# Redesigning an antibody Fv against a Bosea DUF6894 protein

Our target is a DUF6894 domain-containing protein from an unclassified Bosea.

Target sequence: MPHYFFMTRAGAAVSDGIDPVELPDDGTALAEAIRSLGEMAKDELPLGVREISVTVRTAQGKTIYDARLAISVTSRSD

Starting Fv, numbered sequentially along each chain: VH: QVQLVQSGPEVKKPGTSMKISCKASGFTSTSVLVQWVRQARGQRLEWIGWITTDDGSTNYAQKFQERVTITRDMSTSTAYMELSSLRSEDTAVYYCAAEDLSEDPSDYWGQGTLVTVSS VL: DIQMTQSPSSLSASVGDRVTITCRASQSIGGMLNWYQQKPGRAPKLLIYAASILESGVPSRFSGSGSGTDFTLTISSLQPEDFATYYCQQLIGDTFTFGQGTKLEIK

Every structure and outcome we discuss is computed rather than measured.

## Trial 1: VL L91P

Let's begin in CDR-L3 with VL L91P, replacing a leucine that only grazes the target's Q60 and G61.

The variant ranks about level with the starting design, which remains the running best. Proline settles against target Q60, and VH D104 and VL Y49 meet target A59. But VH W50, VL S28 and VL M32 lose contacts with target K62, D16 and R57, respectively, so gains and losses may cancel.

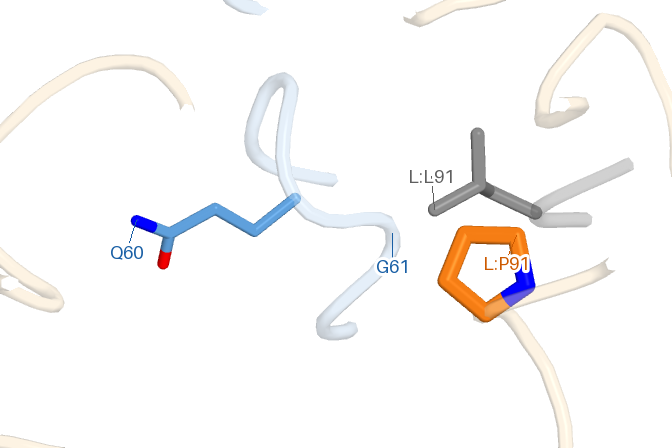
VL L91P beside target Q60 and G61, with the old side chain gray, the new one orange and target residues blue. In every panel, a dashed line is a polar contact in that particular model; the text goes by what most predictions agree on, which may be fewer bonds.

## Trial 2: VH L33G and D100Q, VL G30A and A50M

Now we combine substitutions across four loops. VH L33 in CDR-H1 brushes target K62, and VH D100 in CDR-H3 hydrogen-bonds through its backbone to target Q60. VL G30 in CDR-L1 skims target D16, G17 and I18, while VL A50 in CDR-L2 rests on target F5.

This design scores below the running best and is dropped. It cannot be placed reliably on the target, so we have no contacts to explain why.

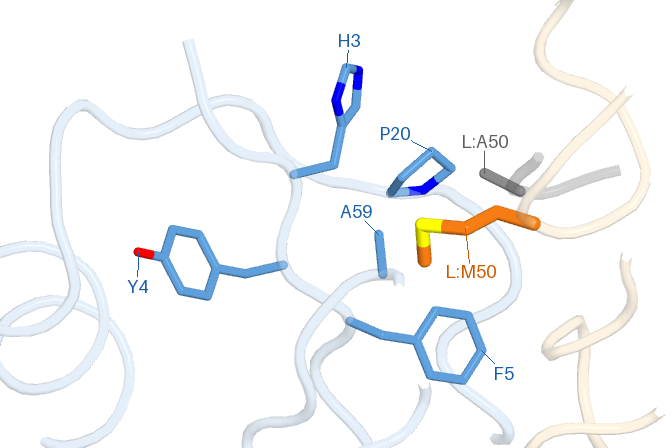
VL A50M with target H3, Y4, F5, P20 and A59.

## Trial 3: VH E99S

VH E99S changes a CDR-H3 glutamate that lies against the target's Q60.

The substitution is expected to enhance affinity, and we carry it forward. Serine hydrogen-bonds to that same glutamine. The bond may help, but so may removing a long, charged side chain, since burying a carboxylate beside a neutral partner is costly.

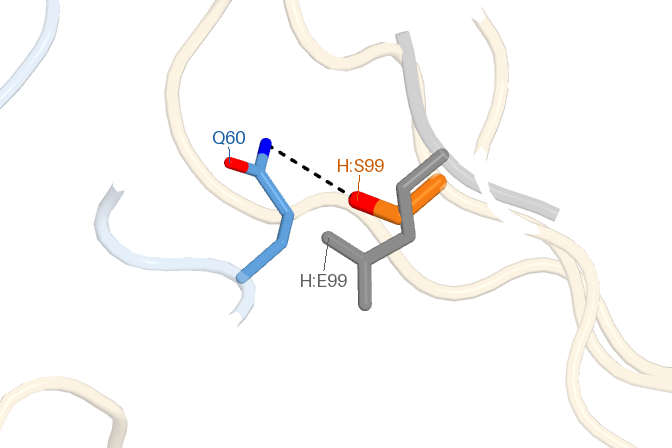
VH E99S next to target Q60.

## Trial 4: VH T52A

Over in CDR-H2, VH T52A trims a threonine that leans on target K62.

The modelled interaction is essentially unchanged, so threonine stays. Alanine still reaches the lysine, which suggests that a methyl group is enough for this contact.

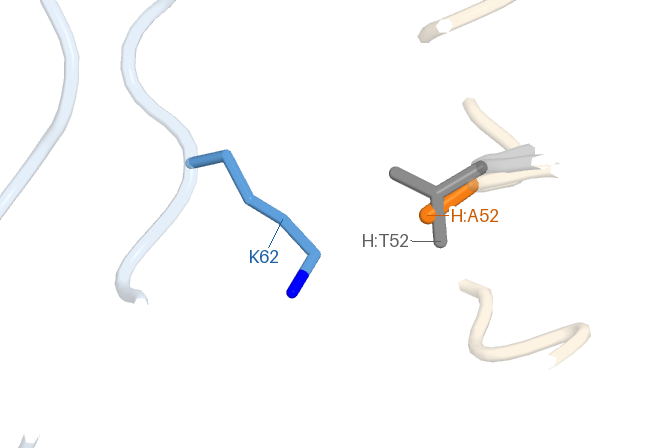
VH T52A next to target K62.

## Trial 5: VL I92F

Back in CDR-L3, we try VL I92F. The isoleucine lies along target R57 and also hydrogen-bonds to it through the backbone.

The modelled interface improves, giving us a new running best. Phenylalanine keeps the backbone bond and lays its ring against target M7 and D16. Elsewhere, VL G31 forms a backbone-to-backbone hydrogen bond with target G17, while target K62 gains a hydrogen bond from VH T52 and a salt bridge with VH D55. The broad ring probably covers the methionine better and may help seat both chains.

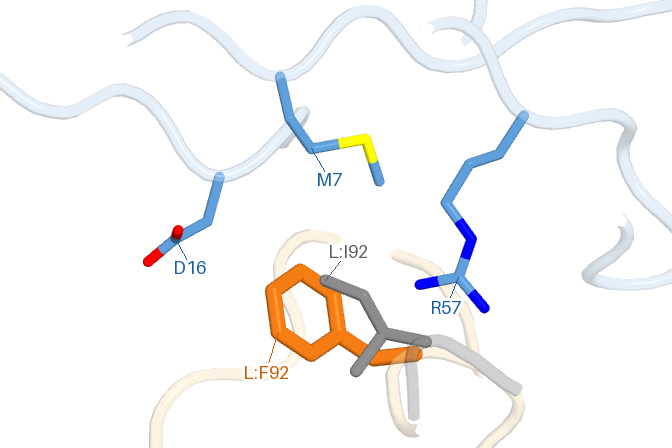
VL I92F among target M7, D16 and R57.

## Trial 6: VL L91I

Next door, VL L91I swaps leucine for its isomer. In the running best, this leucine contacts target Q60, and its backbone bonds to target R57.

We see no real change in rank and keep leucine. Isoleucine preserves both interactions, although VL G93 loses its backbone bond to target R57. Where the side chain branches seems to matter little.

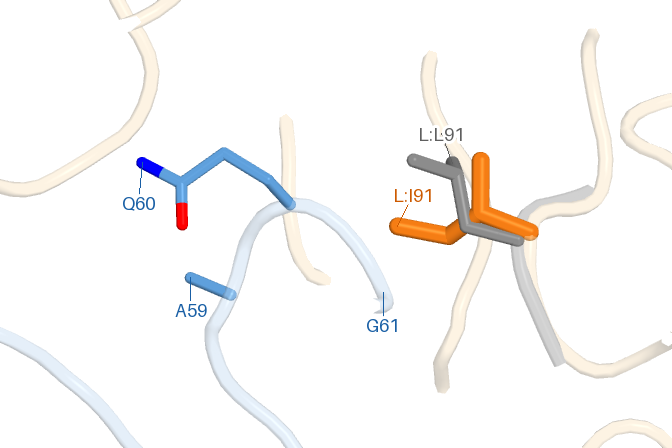
VL L91I beside target A59, Q60 and G61.

## Trial 7: VL L91Y

What about an aromatic ring here? VL L91Y replaces the same leucine, with its contacts to target Q60 and R57.

The modelled interaction gets weaker, so leucine stays. Tyrosine retains the backbone bond, touches target F5, Q60 and G61, and hydrogen-bonds to the backbone of target A59. Yet VL S28 and G93 lose their bonds to target D16 and R57, respectively, and VL A50 comes away from target P20. The ring may be making room for itself at its neighbours' expense.

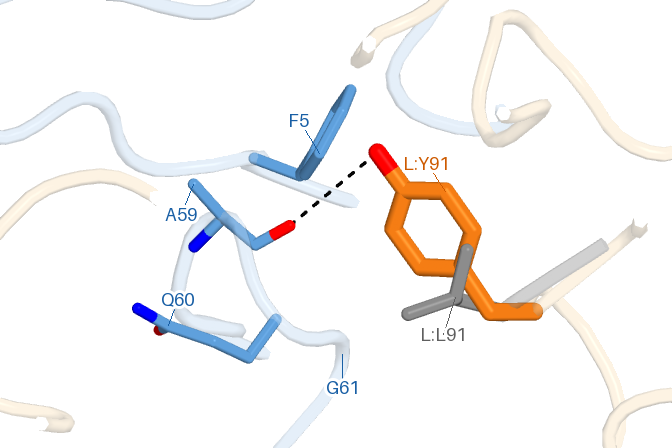
VL L91Y with target F5, A59, Q60 and G61.

## Trial 8: VL G30K, M32L, L91H and F92D

Here CDR-L1 and CDR-L3 change together. VL G30 skims target D16 through I18, and VL M32 lies against target F5, M7 and R57. VL L91 touches target Q60, VL F92 covers target M7 and D16, and both backbones bond to target R57.

The result ranks far worse, and we discard it. It does make contacts: VL K30 meets target D16, VL L32 meets target F5 and G61, VL H91 bonds to the backbone of target Q60, and VL D92 forms a salt bridge with target R57. But VL positions 32 and 92 both leave target M7, VL S28 and G31 lose their hydrogen bonds, and VH D55 loses its salt bridge. Those losses plausibly dominate, though we cannot blame any one substitution.

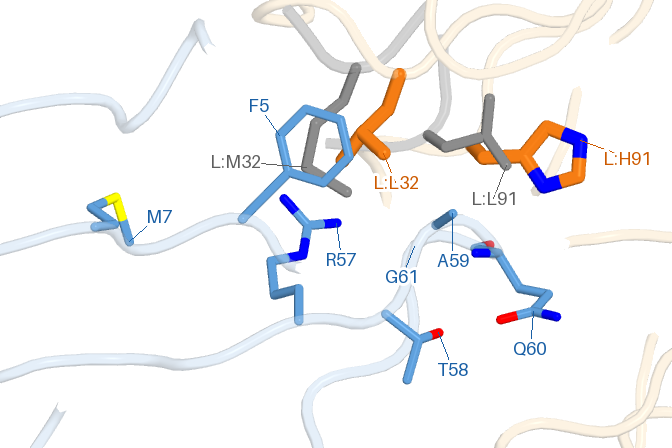
VL M32L and L91H with target F5, M7 and R57 through G61.

## Trial 9: VH S99D, VL F92Y, G93R and F96V

This set spans CDR-H3 and CDR-L3. VH S99 hydrogen-bonds to target Q60. VL F92 covers target M7 and D16, the backbones of VL F92 and G93 bond to target R57, and VL F96 rests on target G61.

Together, the substitutions are expected to reduce affinity, and none is kept. VH D99 touches target Q60 without the hydrogen bond, VL Y92 holds only target M7, and VL V96 has no lasting contact. VL R93 brings positive charge near target R9 and R57. Although VH W50 and S57 gain contacts, VH D55 loses its salt bridge and VL L91 its hold. Repulsion and lost backbone bonds are reasonable suspects.

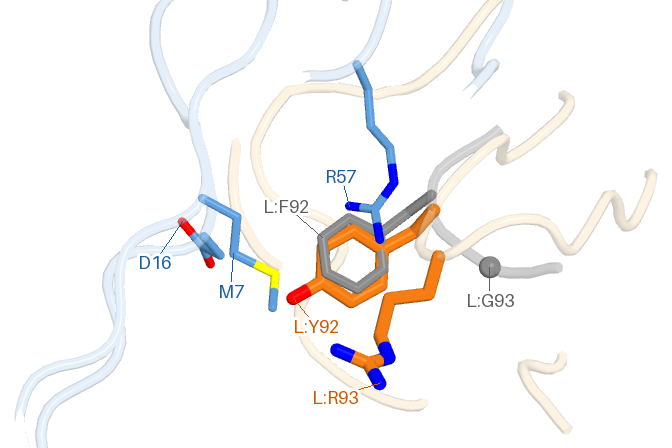
VL F92Y and G93R near target M7, D16 and R57.

## Trial 10: VH S31K, VL I53L, E55Q and L91N

Neither VH S31 in CDR-H1 nor VL E55 in CDR-L2 has a consistent target partner. VL I53, also in CDR-L2, touches target H3, and VL L91 contacts target Q60 and R57.

This combination scores above the running best, and all four substitutions go forward. VH K31 makes a salt bridge with target D26. VL N91 keeps the backbone bond to target R57, hydrogen-bonds to the backbone of target A59 and Q60, and touches target G61. VL L53 still meets target H3, while VL Q55 stays out of contact. The new charge pair and the compact amide could each help, but this trial cannot separate them.

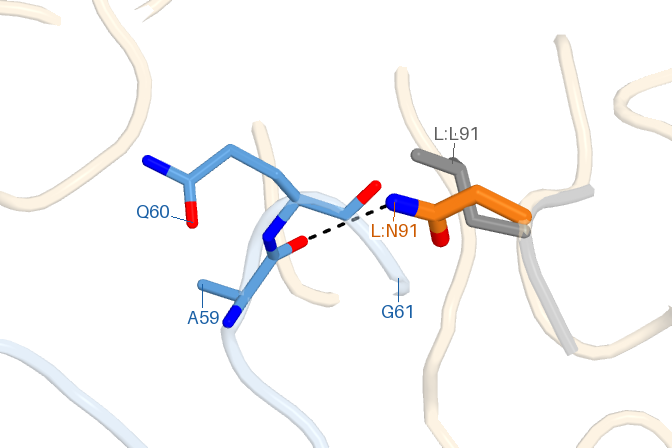
VL L91N beside target A59, Q60 and G61.

## Trial 11: VL N91P

VL N91P now replaces that asparagine, which engages target R57 and A59 through G61.

Predicted affinity hardly moves, and we retain asparagine. Proline keeps only the backbone bond to target R57. So the asparagine's additional bonds look dispensable, a reason for caution in crediting them with the previous gain.

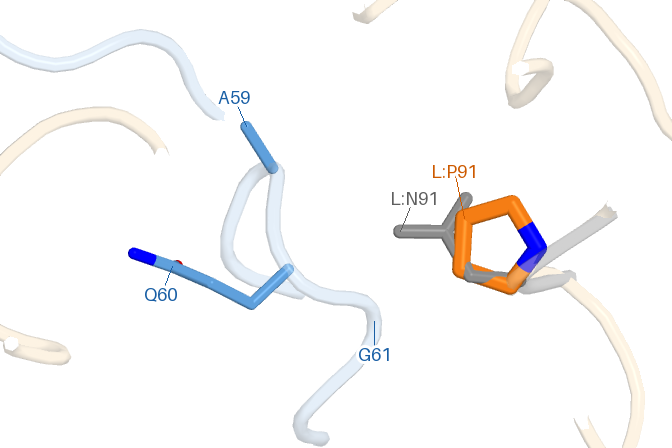
VL N91P beside target A59, Q60 and G61.

## Trial 12: VH D100F and S102T, VL Y49I and F92I

In CDR-H3, the backbone of VH D100 bonds to target Q60, and VH S102 grazes target P2. The framework residue VL Y49 brushes target H3 and A59, while VL F92 covers target M7 and D16 and bonds to target R57.

The modelled interface deteriorates, so the running best stands. Both VH positions keep their contacts, but VL I49 falls out of reach, and VL I92 contacts only target R57. VL G31 and N91 lose backbone bonds, and VL A50 leaves target P20. Removing the VL F92 ring is a likely contributor, since it reverses trial 5, though the other substitutions may matter too.

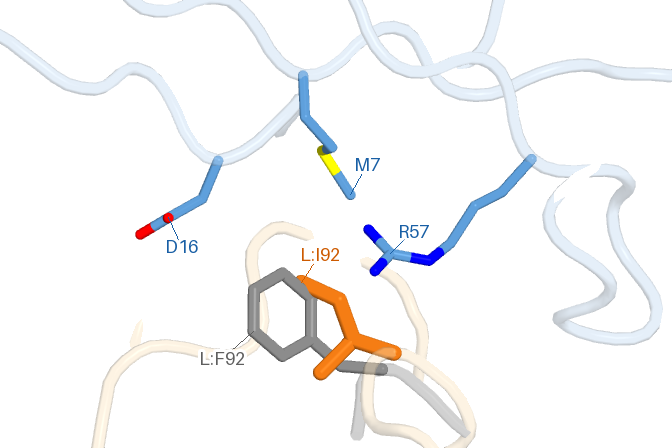
VL F92I among target M7, D16 and R57.

## Trial 13: VH W50P

VH W50P replaces a CDR-H2 tryptophan that now makes only glancing contact with target K62.

The two designs score about alike, and tryptophan stays. Proline has no persistent target contact, so the large ring was apparently contributing little.

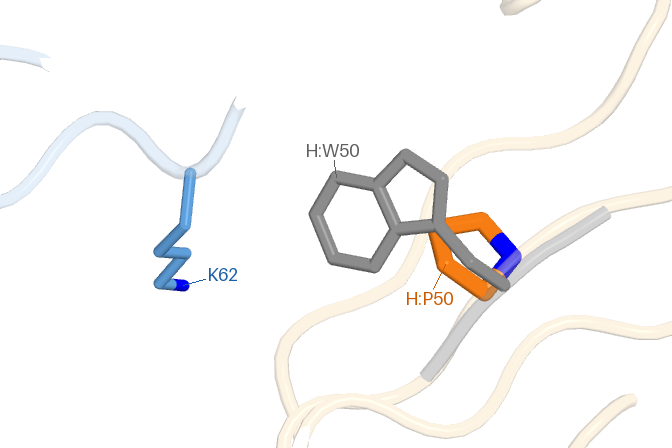
VH W50P near target K62.

## Trial 14: VH S99N

We return to CDR-H3 with VH S99N, where serine hydrogen-bonds to target Q60.

The ranking holds roughly steady, and serine remains. Asparagine touches the glutamine without that bond. This suggests that the gain in trial 3 owed more to shedding glutamate's charge or length than to the hydrogen bond.

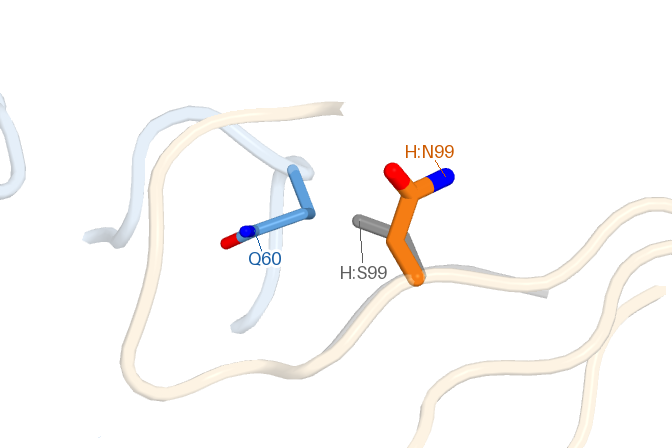
VH S99N next to target Q60.

## Trial 15: VH E103F

Further along that loop, VH E103F changes a glutamate whose backbone bonds to target Q60.

Expected affinity is much the same, so we keep glutamate. Phenylalanine makes the same bond, presumably because this main-chain interaction asks little of the side chain.

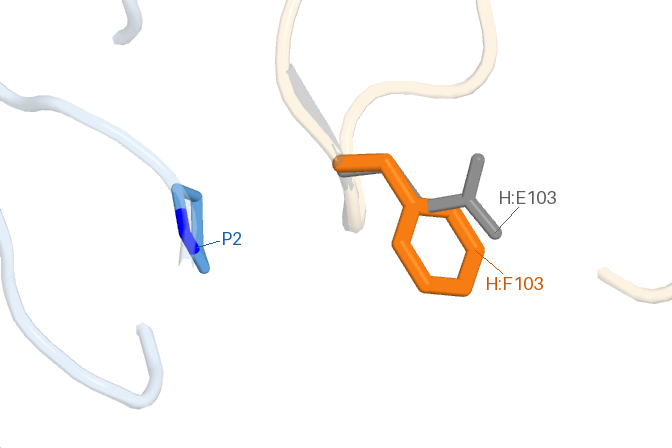
VH E103F near target P2.

## Trial 16: VH T52L, S99R and S102N, VL G30N

In CDR-H2, VH T52 touches and hydrogen-bonds to target K62. In CDR-H3, VH S99 bonds to target Q60 and VH S102 grazes target P2. VL G30, in CDR-L1, skims target D16 through I18.

This variant scores far below the running best and is set aside. Its position on the target is too uncertain for us to read contacts. A long, charged arginine at VH 99 might fit poorly, but that is conjecture.

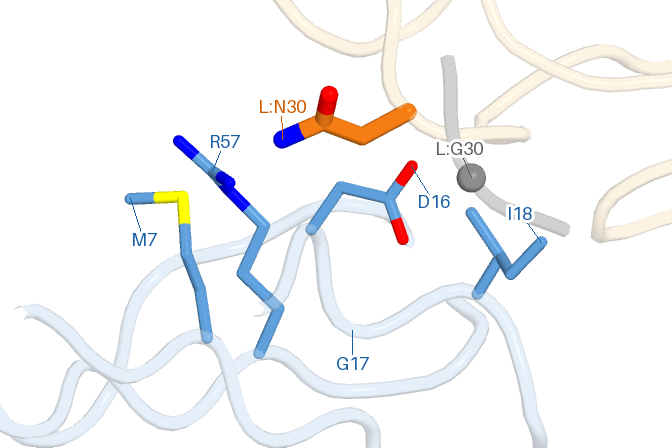
VL G30N with target M7, D16, G17, I18 and R57.

## Trial 17: VH S102T

Now take VH S102T alone, adding a methyl group to the CDR-H3 serine that just reaches target P2.

The modelled interaction is about as strong as before, and serine stays. Threonine's contact is equally faint, making this substitution an unlikely cause of the decline in trial 12.

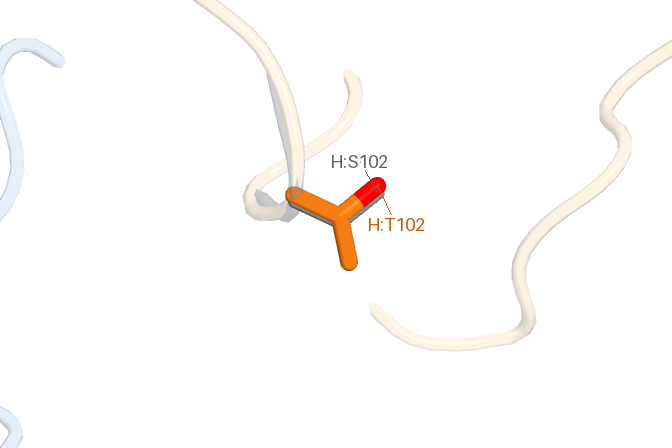
VH S102T, with no target residue close enough to be drawn.

## What this target wants

The overall best design comes from trial 10 and ranks far better than the start. It carries VH S31K and E99S with VL I53L, E55Q, L91N and I92F, and its interface is predicted with confidence.

Final Fv: VH: QVQLVQSGPEVKKPGTSMKISCKASGFTSTKVLVQWVRQARGQRLEWIGWITTDDGSTNYAQKFQERVTITRDMSTSTAYMELSSLRSEDTAVYYCAASDLSEDPSDYWGQGTLVTVSS VL: DIQMTQSPSSLSASVGDRVTITCRASQSIGGMLNWYQQKPGRAPKLLIYAASLLQSGVPSRFSGSGSGTDFTLTISSLQPEDFATYYCQQNFGDTFTFGQGTKLEIK

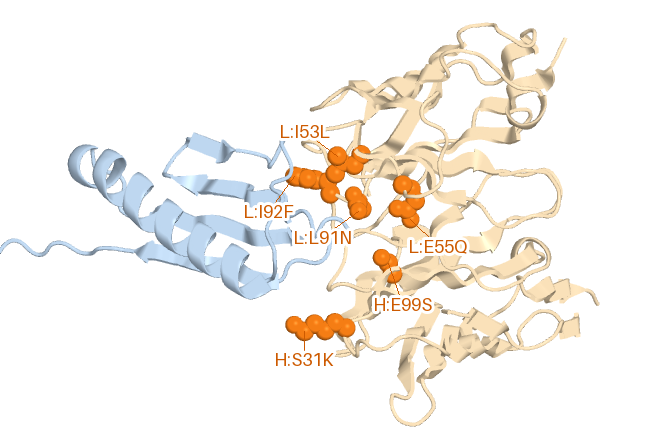
The final complex, with the target pale blue, the binder pale orange and side chains that differ from the start as orange spheres.

So what do the predictions favor? They favor a binder that surrounds the target's A59 to K62 loop. VH L101 and P105 supply nonpolar contact around target Q60, the backbones of VH D100 and E103 bond to it, and VL F96 covers target G61. VH 99 does best with a small, neutral side chain such as serine or asparagine.

Alongside, they favor phenylalanine at VL 92 against target M7 and D16, nonpolar VL M32 and A50 against target F5, and CDR-L3 backbone bonds to target R57. Polar partners complete the modelled interface: VH D104 with target H3, VH T52 and D55 with target K62, VL S28 and G31 with target D16 and G17, and VH K31 with target D26, though that lysine is never tested alone.

VL 91 accepts leucine, isoleucine, asparagine or proline, and VH 50, 102 and 103 tolerate the single substitutions tried. The predictions discourage tyrosine at VL 91 and glutamate at VH 99. Less certainly, because the evidence comes from combined substitutions, they argue against other charges at VH 99, arginine at VL 93 near the target's own arginines, and uncovering target M7.